# Reading a helical minibinder against the tryptophan face of a GAF domain

An exposed tryptophan sits at the heart of this site, on a helix of the target, and a good binder has to cover it with something greasy. Around it lie other nonpolar side chains, a few charged ones, and a neighbouring helix with a tyrosine and a glutamate. The target is a GAF domain-containing protein from Betaproteobacteria, and the binder is a small, mostly helical protein. The poses and the binding outcomes below all come from computation on predicted interfaces; nothing here has been measured.

Target sequence: MRPPALPATEAQRIATLRGLLILDTEPEARFDLITAYAASEFKVPIALVSLVDGNRQWFKSCVGMALGEGPREESFCGHAILEPGIFEIFDARSDERFADNPAVLGNPWVRFYAGCPLVMENGESVGTLCLVDRQPRRLSAWERGQLHVLGKMVAAELQGVPASTVQGRPNIPAFYA

Starting binder sequence: DDEKQELVKKFLKKMYKFFERISEKSGKDAEEIIEELMELVYEYLKEFLEFMGEDGDVFTEEDFEEFMRELVQ

In silico complex, binder last:
Amino acid sequence: MRPPALPATEAQRIATLRGLLILDTEPEARFDLITAYAASEFKVPIALVSLVDGNRQWFKSCVGMALGEGPREESFCGHAILEPGIFEIFDARSDERFADNPAVLGNPWVRFYAGCPLVMENGESVGTLCLVDRQPRRLSAWERGQLHVLGKMVAAELQGVPASTVQGRPNIPAFYA
Amino acid sequence: DDEKQELVKKFLKKMYKFFERISEKSGKDAEEIIEELMELVYEYLKEFLEFMGEDGDVFTEEDFEEFMRELVQ
């Protein structure tokens, strides 16, 4: 198992994440609706909004897993935040970074991972919207485009601003108030 | 192009399905949610097309509005 490297801008990245005031908060519909849709649409058993803190990944939203956290050093999401785009592992058993990872050798028996980095306005990646399957898989170009858009929705929700710059447009949570 | 038009229509149907599920949980009609979010959905369509490497002229805002109203009626 290879622990993820730190981004060159790690201090700024952590300040950005912690400034969202999202860590260790209660579950919220604005994220849970997105992960539920992702799990259903991509037909995966696990979908997560995962935030990569200094030494942990913390789950803001989960389908198919218990809420909580895990060590950053064991995370797929810790690698995904280093990528400019979607980070995709076809079969974790065939990837030397992950083949002996506890999540691959035991529950939840990860095979497929795709993580869309959650990039803030300042360019810092604070976590991922990710899909996990117990079967090897490749996303089509169509599916990658859909995951990209859902990741943009999550990033907008994290920043508490409308996804649009058009004045007066609500974000997704405004429809539930 | 017909292929690009079908790509856009497929995306928009998926977005409608997403907002329809939100409507079921909120108690609001999916059509009401879509009407309120049409400009926002169009911005997500542009994001999707950019990611796919498609020309922004393939589906105008007028084409979008016409298709979305037909889809949700």

The tryptophan is the target's Trp142. In the starting model, helix 1 of the binder reaches it with Leu7, Lys10 and Phe11, and helix 2 with Phe48. "The parent sequence" always means the best design so far.

## F18W, E43Q, E47R and F51M

Phe18, on helix 1, packs against the target's Ile34, Tyr37 and Met153. The other three sit on helix 2: Glu43 pairs with the target's Arg169, Glu47 hydrogen-bonds to His148 and lies along Lys152, and Phe51 covers Ile86, Arg144, Gly145 and His148.

The combined F18W, E43Q, E47R and F51M change is predicted to hurt binding badly, so the parent sequence stays. The model finds no placement it trusts, so new contacts can't be read. One plausible factor is charge: E47R puts a positive side chain where an acid faced Lys152.

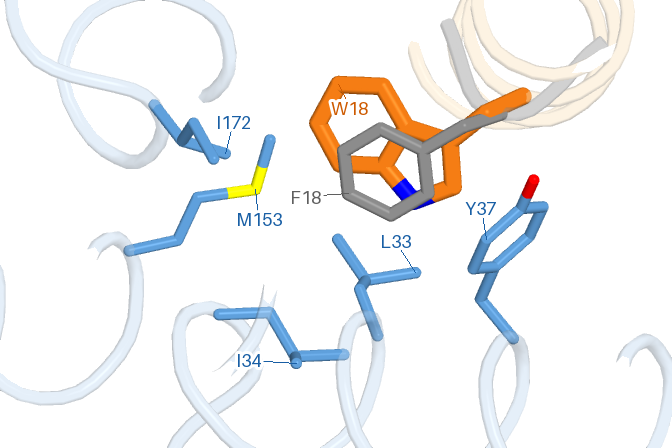
Close-up of F18W, with the old side chain in gray, the new one in orange and the target's residues, including Tyr37 and Met153, in blue. Throughout, dashed lines are the polar contacts of just the one model drawn; the description keeps to bonds found in a majority of the models.

## R21Y, Y44M, F48Y and F51N

Arg21 on helix 1 has no steady target contact. On helix 2, Tyr44 packs on the target's Val149 and Met153, Phe48 on Trp142, Gly145 and Val149, and Phe51 on the patch around Arg144 and His148.

Helix 1 and helix 2 substitutions R21Y, Y44M, F48Y and F51N in the binder — together predicted to weaken binding to the target by a large margin. The parent sequence is kept. Again there is no trustworthy pose. F51N swaps a large aromatic for a small polar group, which probably gives up nonpolar contact, but the four effects can't be separated.

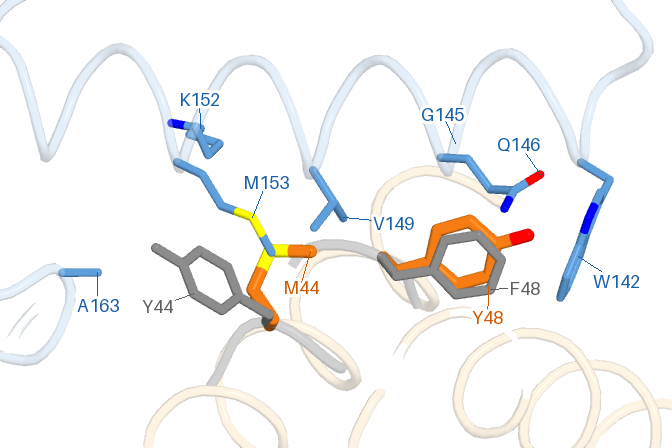
Close-up of Y44M and F48Y near the target's Trp142, Val149 and Met153.

## L7S, K17R, I22M and E47W

Leu7, near the start of helix 1, packs on the target's Trp142. Lys17 touches nothing steadily, Ile22 only grazes Leu33, and Glu47 on helix 2 holds His148 and Lys152.

In this binder, L7S, K17R, I22M and E47W together are predicted to reduce binding sharply, and the parent sequence carries on. No reliable pose emerges. A likely contributor is E47W, which removes the acid that sat beside Lys152.

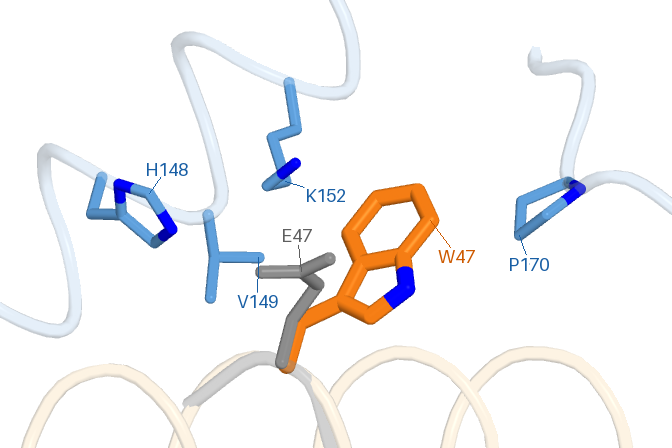
Close-up of E47W beside the target's His148 and Lys152.

## M15R, F18Y, E43R and Y44W

Met15 and Phe18 on helix 1 both pack on the target's Met153, and Phe18 also meets Ile34 and Tyr37. Glu43 pairs with Arg169, and Tyr44 packs on Val149 and Met153.

The M15R, F18Y, E43R and Y44W change seems, by prediction, to hurt a great deal; the parent sequence remains. This time the contacts are visible, and many are new. Arg15 hydrogen-bonds to the target's Tyr37 and Gln146, Tyr18 bonds to the backbone of Tyr37, Arg43 pairs with Glu157, and Trp44 packs on Tyr37, Leu150 and Met153. But the binder shifts, and Lys10 and Phe11 both come off Trp142. That lost nonpolar cover may outweigh the polar gains.

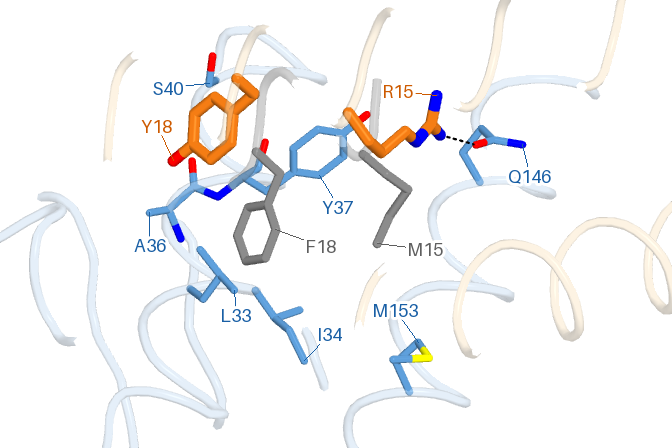
Close-up of M15R and F18Y around the target's Tyr37, Ser40 and Gln146.

## I22R

This variant has a single substitution. Ile22 lies toward the end of helix 1, where it makes only marginal contact with the target's Leu33.

The I22R change is predicted to help binding, and it is carried forward into the parent sequence. Arg22 now packs on Leu33 and forms a salt bridge with the target's Glu157. Pairing opposite charges is the natural explanation, and here no other substitution confuses the picture. The pose shifts a little too, and Phe11 loses its contact with Trp142.

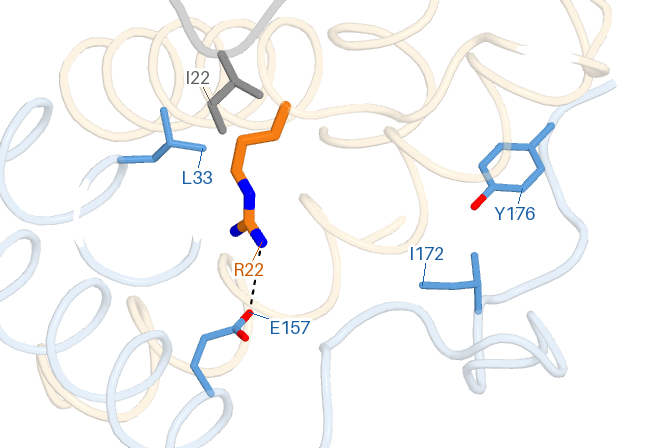
Close-up of I22R with the target's Leu33 and Glu157.

## M15F, R22G, F48Y and F51L

Met15 now packs on the target's Tyr37 and Met153, and Arg22 holds Leu33 and Glu157. Phe48 covers Trp142, Gly145, Gln146 and Val149, while Phe51 packs on Arg144, Gly145 and His148.

Helix 1 and helix 2 substitutions M15F, R22G, F48Y and F51L in the binder — predicted to weaken binding to the target strongly. The parent sequence is unchanged. Phe15 gains Leu150, and Phe11 regains Trp142. Against that, Gly22 barely reaches Leu33, Leu51 has no steady contact, and Glu47 lets go of His148 and Lys152. Tyr48 bonds to the backbone of Ala141 but no longer packs on Trp142. The lost salt bridge at position 22 is one probable cost among several.

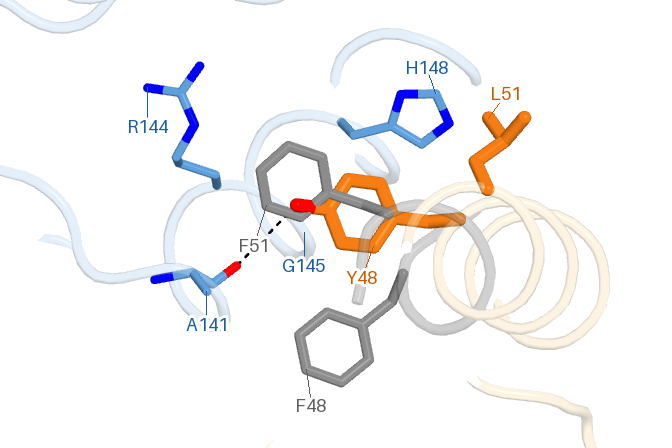
Close-up of F48Y and F51L near the target's Ala141, Gly145 and His148.

## E65L

Glu65 is on helix 3, away from the main contact surface, and touches nothing on the target steadily.

In this binder, E65L is not predicted to alter binding noticeably, so the parent sequence stays. Leu65 does pick up the target's Ala174 and Phe175, and after a shift Ile34 and Glu35 of the binder also touch the target's tail. The contacts don't explain why these additions bring no gain.

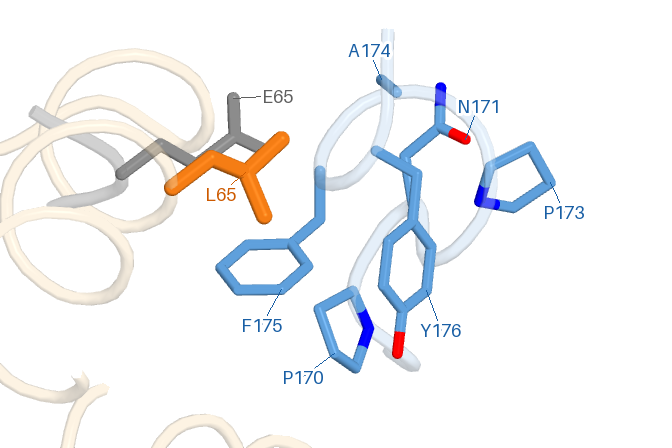
Close-up of E65L beside the target's Ala174 and Phe175.

## F18M, M52R, E65M and R69Y

Phe18 packs on the target's Ile34, Tyr37 and Met153, and Met52 on helix 2 packs on Ala141 and Trp142. Glu65 and Arg69, both on helix 3, have no steady contact.

The F18M, M52R, E65M and R69Y change seems, in the model, to hurt. The parent sequence is retained. Met18 keeps its neighbours and adds Leu33, while Arg52 stays on Trp142 but loses Ala141. The helix 3 substitutions still touch nothing. Placing a charge at position 52, in a nonpolar spot, may be part of the cost.

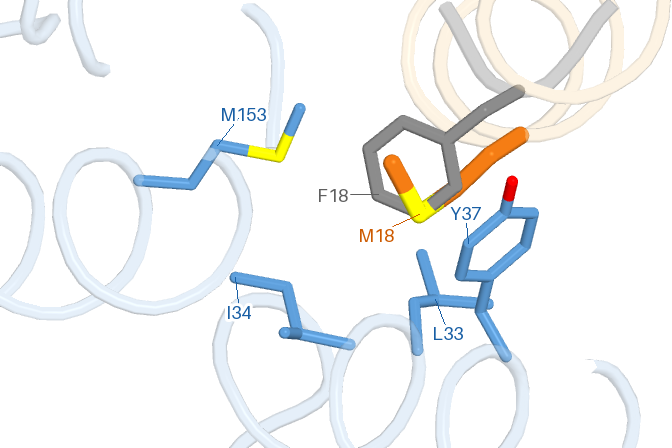
Close-up of F18M with the target's Leu33, Ile34, Tyr37 and Met153.

## M38N, E39R, F48Y and R69Y

Met38, Glu39 and Arg69 make no steady contact with the target. Phe48 is the exception, lying over Trp142, Gly145, Gln146 and Val149.

The joint M38N, E39R, F48Y and R69Y change is predicted to hurt binding severely, leaving the parent sequence in place. No dependable pose is available. F48Y adds a polar hydroxyl to a largely nonpolar contact, which may matter, though the other three could instead be disturbing the binder itself.

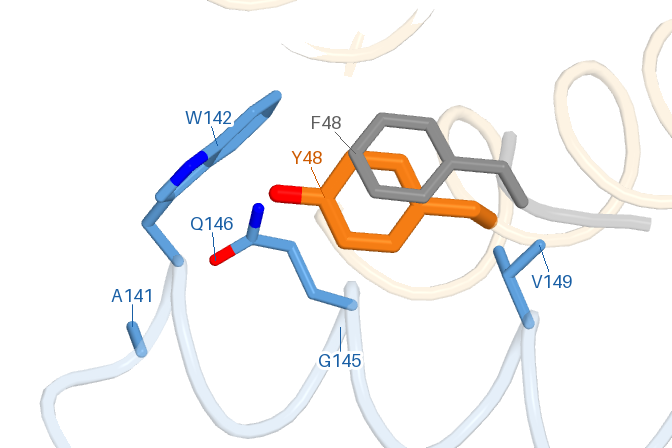
Close-up of F48Y by the target's Trp142 and Val149.

## L40E

Leu40 is on helix 2 and has no steady target contact in the current parent.

Helix 2 substitution L40E in the binder — predicted to leave binding to the target about as it is. The parent sequence keeps Leu40. Glu40 touches nothing steadily either, which fits the flat result. Elsewhere the shifts are mixed: Lys14 gains a hydrogen bond from its backbone to the target's Tyr37, Lys25 packs on Leu33, and Arg22 loses Glu157.

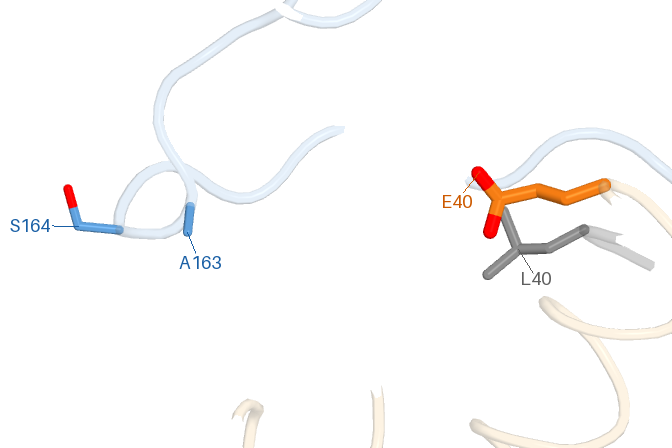
Close-up of L40E near the target's Ala163 and Ser164.

## E35A, Y42F, Y44K and F48L

Glu35 and Tyr42 have no steady target contact. Tyr44 packs on the target's Val149, Lys152 and Met153, and Phe48 covers Trp142 and its neighbours.

In this binder, E35A, Y42F, Y44K and F48L are together predicted to reduce binding by a wide margin, and the parent sequence holds. Lys44 now touches only Lys152, while Leu48 keeps Gly145 and Val149, gains His148 and loses Trp142. Two like charges side by side at position 44 are a reasonable suspect, without being isolated.

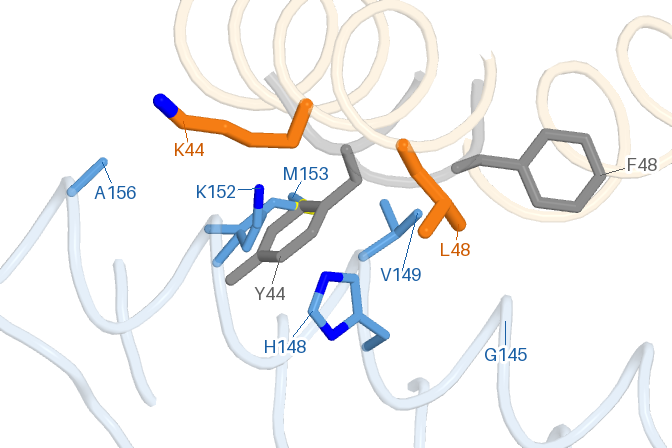
Close-up of Y44K and F48L by the target's Val149, Lys152 and Met153.

## K14M

Lys14 on helix 1 packs on the target's Glu41 and forms a salt bridge with it.

The K14M change seems, by prediction, to hurt, so Lys14 stays in the parent sequence. Met14 packs on Tyr37 and Gln146, and its backbone bonds to Tyr37. Lys17 takes over the pairing with Glu41, but Arg22 loses Glu157 and Met52 loses Trp142. Methionine can't pair with an acid, and the rearrangement doesn't seem to make up for that.

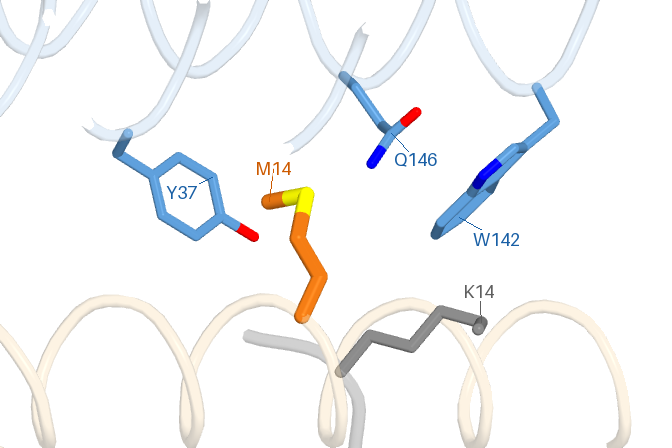
Close-up of K14M with the target's Tyr37, Trp142 and Gln146.

## F19L, F51D, M52E and R69G

Phe19 on helix 1 packs on the target's Met153. Phe51 packs on Arg144, Gly145 and His148, Met52 on Ala141 and Trp142, and Arg69 on nothing.

The F19L, F51D, M52E and R69G change is predicted to hurt binding heavily; the parent sequence survives. None of the four new residues has a steady target contact, and Glu47 also loses His148 and Lys152. Small or acidic groups probably can't replace the nonpolar surface given up at 51 and 52.

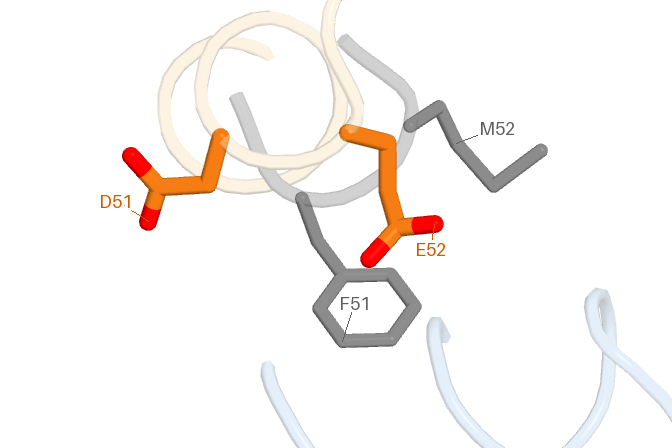
Close-up of F51D and M52E, with no target residue near enough to be drawn.

## R22L, S23A, K25H and L40E

Arg22 packs on the target's Leu33 and pairs with Glu157. Ser23, Lys25 and Leu40 have no steady contact.

Helix 1 and helix 2 substitutions R22L, S23A, K25H and L40E in the binder — predicted to strengthen binding to the target. All four enter the parent sequence. Leu22 gives up the salt bridge and packs on Phe175 and Tyr176, and His25 packs on Ala29, Leu33 and Tyr176. Lys17 now reaches Tyr37 and Glu41. New nonpolar and aromatic contact probably helps, but the credit can't be divided; L40E alone was about neutral in the earlier parent.

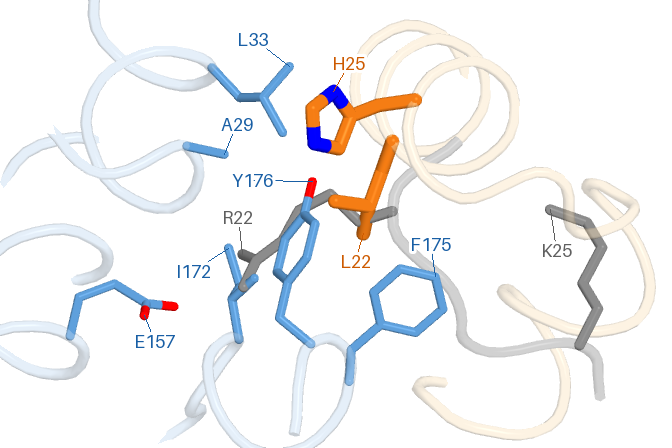
Close-up of R22L and K25H among the target's Leu33, Phe175 and Tyr176.

## L7G

Leu7 packs on the target's Trp142 from the first turns of helix 1.

In this binder, L7G is predicted to reduce binding, and Leu7 is kept. Gly7 only brushes Trp142. With no side chain, glycine has little to offer the indole, and since this is the only substitution, the inference is fairly direct.

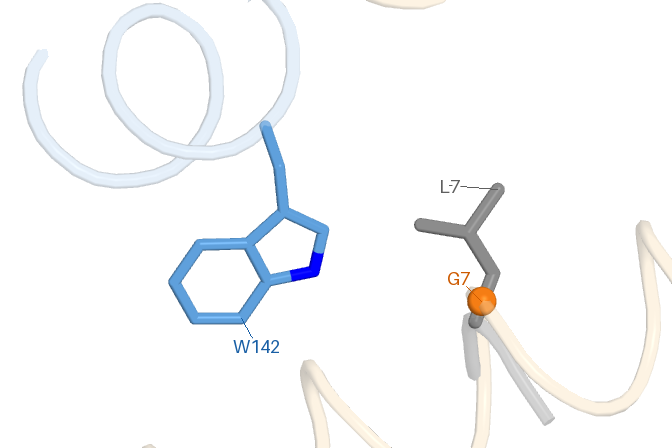
Close-up of L7G at the target's Trp142.

## K17R, I33R, Y44R and F48W

Lys17 packs on the target's Tyr37 and pairs with Glu41. Ile33, on helix 2, packs on Phe175, Tyr44 on Val149, Lys152 and Met153, and Phe48 on Trp142, Gly145 and Val149.

The K17R, I33R, Y44R and F48W change seems, computationally, to hurt a lot, and the parent sequence stands. No credible pose is left to inspect. Y44R brings a positive charge close to Lys152, a likely but unproven part of the problem.

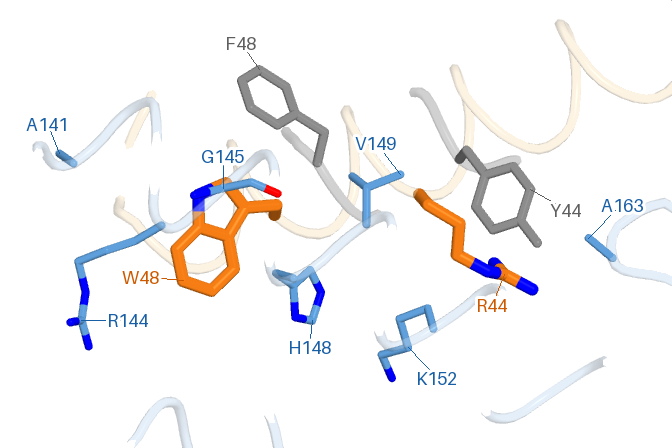
Close-up of Y44R and F48W near the target's Val149 and Lys152.

## The final design

The best design overall is the one that gained R22L, S23A, K25H and L40E. Relative to the start, it carries I22L, S23A, K25H and L40E, and it is predicted to bind better.

Final binder sequence: DDEKQELVKKFLKKMYKFFERLAEHSGKDAEEIIEELMEEVYEYLKEFLEFMGEDGDVFTEEDFEEFMRELVQ

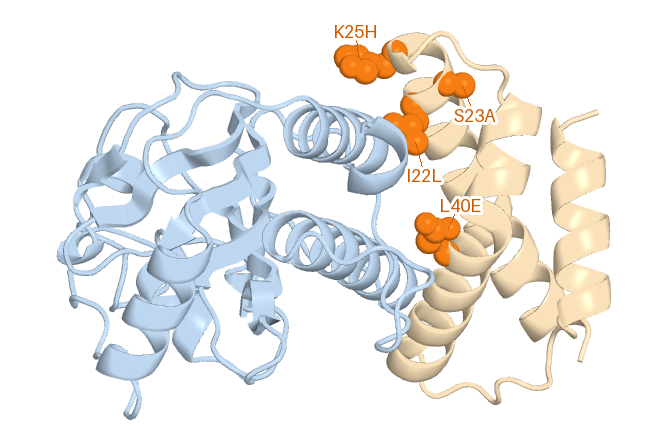
The whole final complex, with the target in pale blue, the binder in pale orange and the side chains that differ from the start as orange spheres.

## What this target wants from a binder

The predictions favor a nonpolar cover over the target's Trp142: Leu7, Phe48 and Met52 supply it in the final model, with Lys10 and Lys14 alongside. Leu7 has the clearest support, from a lone substitution. Phe48 is best left as phenylalanine, since tyrosine, leucine and tryptophan all appear only in losing variants, though always in company. The same caution applies to keeping Phe18 and Phe51 aromatic and Tyr44 uncharged.

Charge should match its partner. Lys14 suits Glu41, as its lone substitution suggests, and Glu47 suits His148 and Lys152. Position 22 is more flexible: arginine helps on its own by meeting Glu157, while leucine works within a winning group by meeting Phe175 and Tyr176. Glycine there appears only in a losing group. His25 adds to that same aromatic patch.

What to avoid is polar or charged replacements in the nonpolar core, and positive charge beside Lys152. Positions 40 and 65 look tolerant, so little is expected from changing them alone.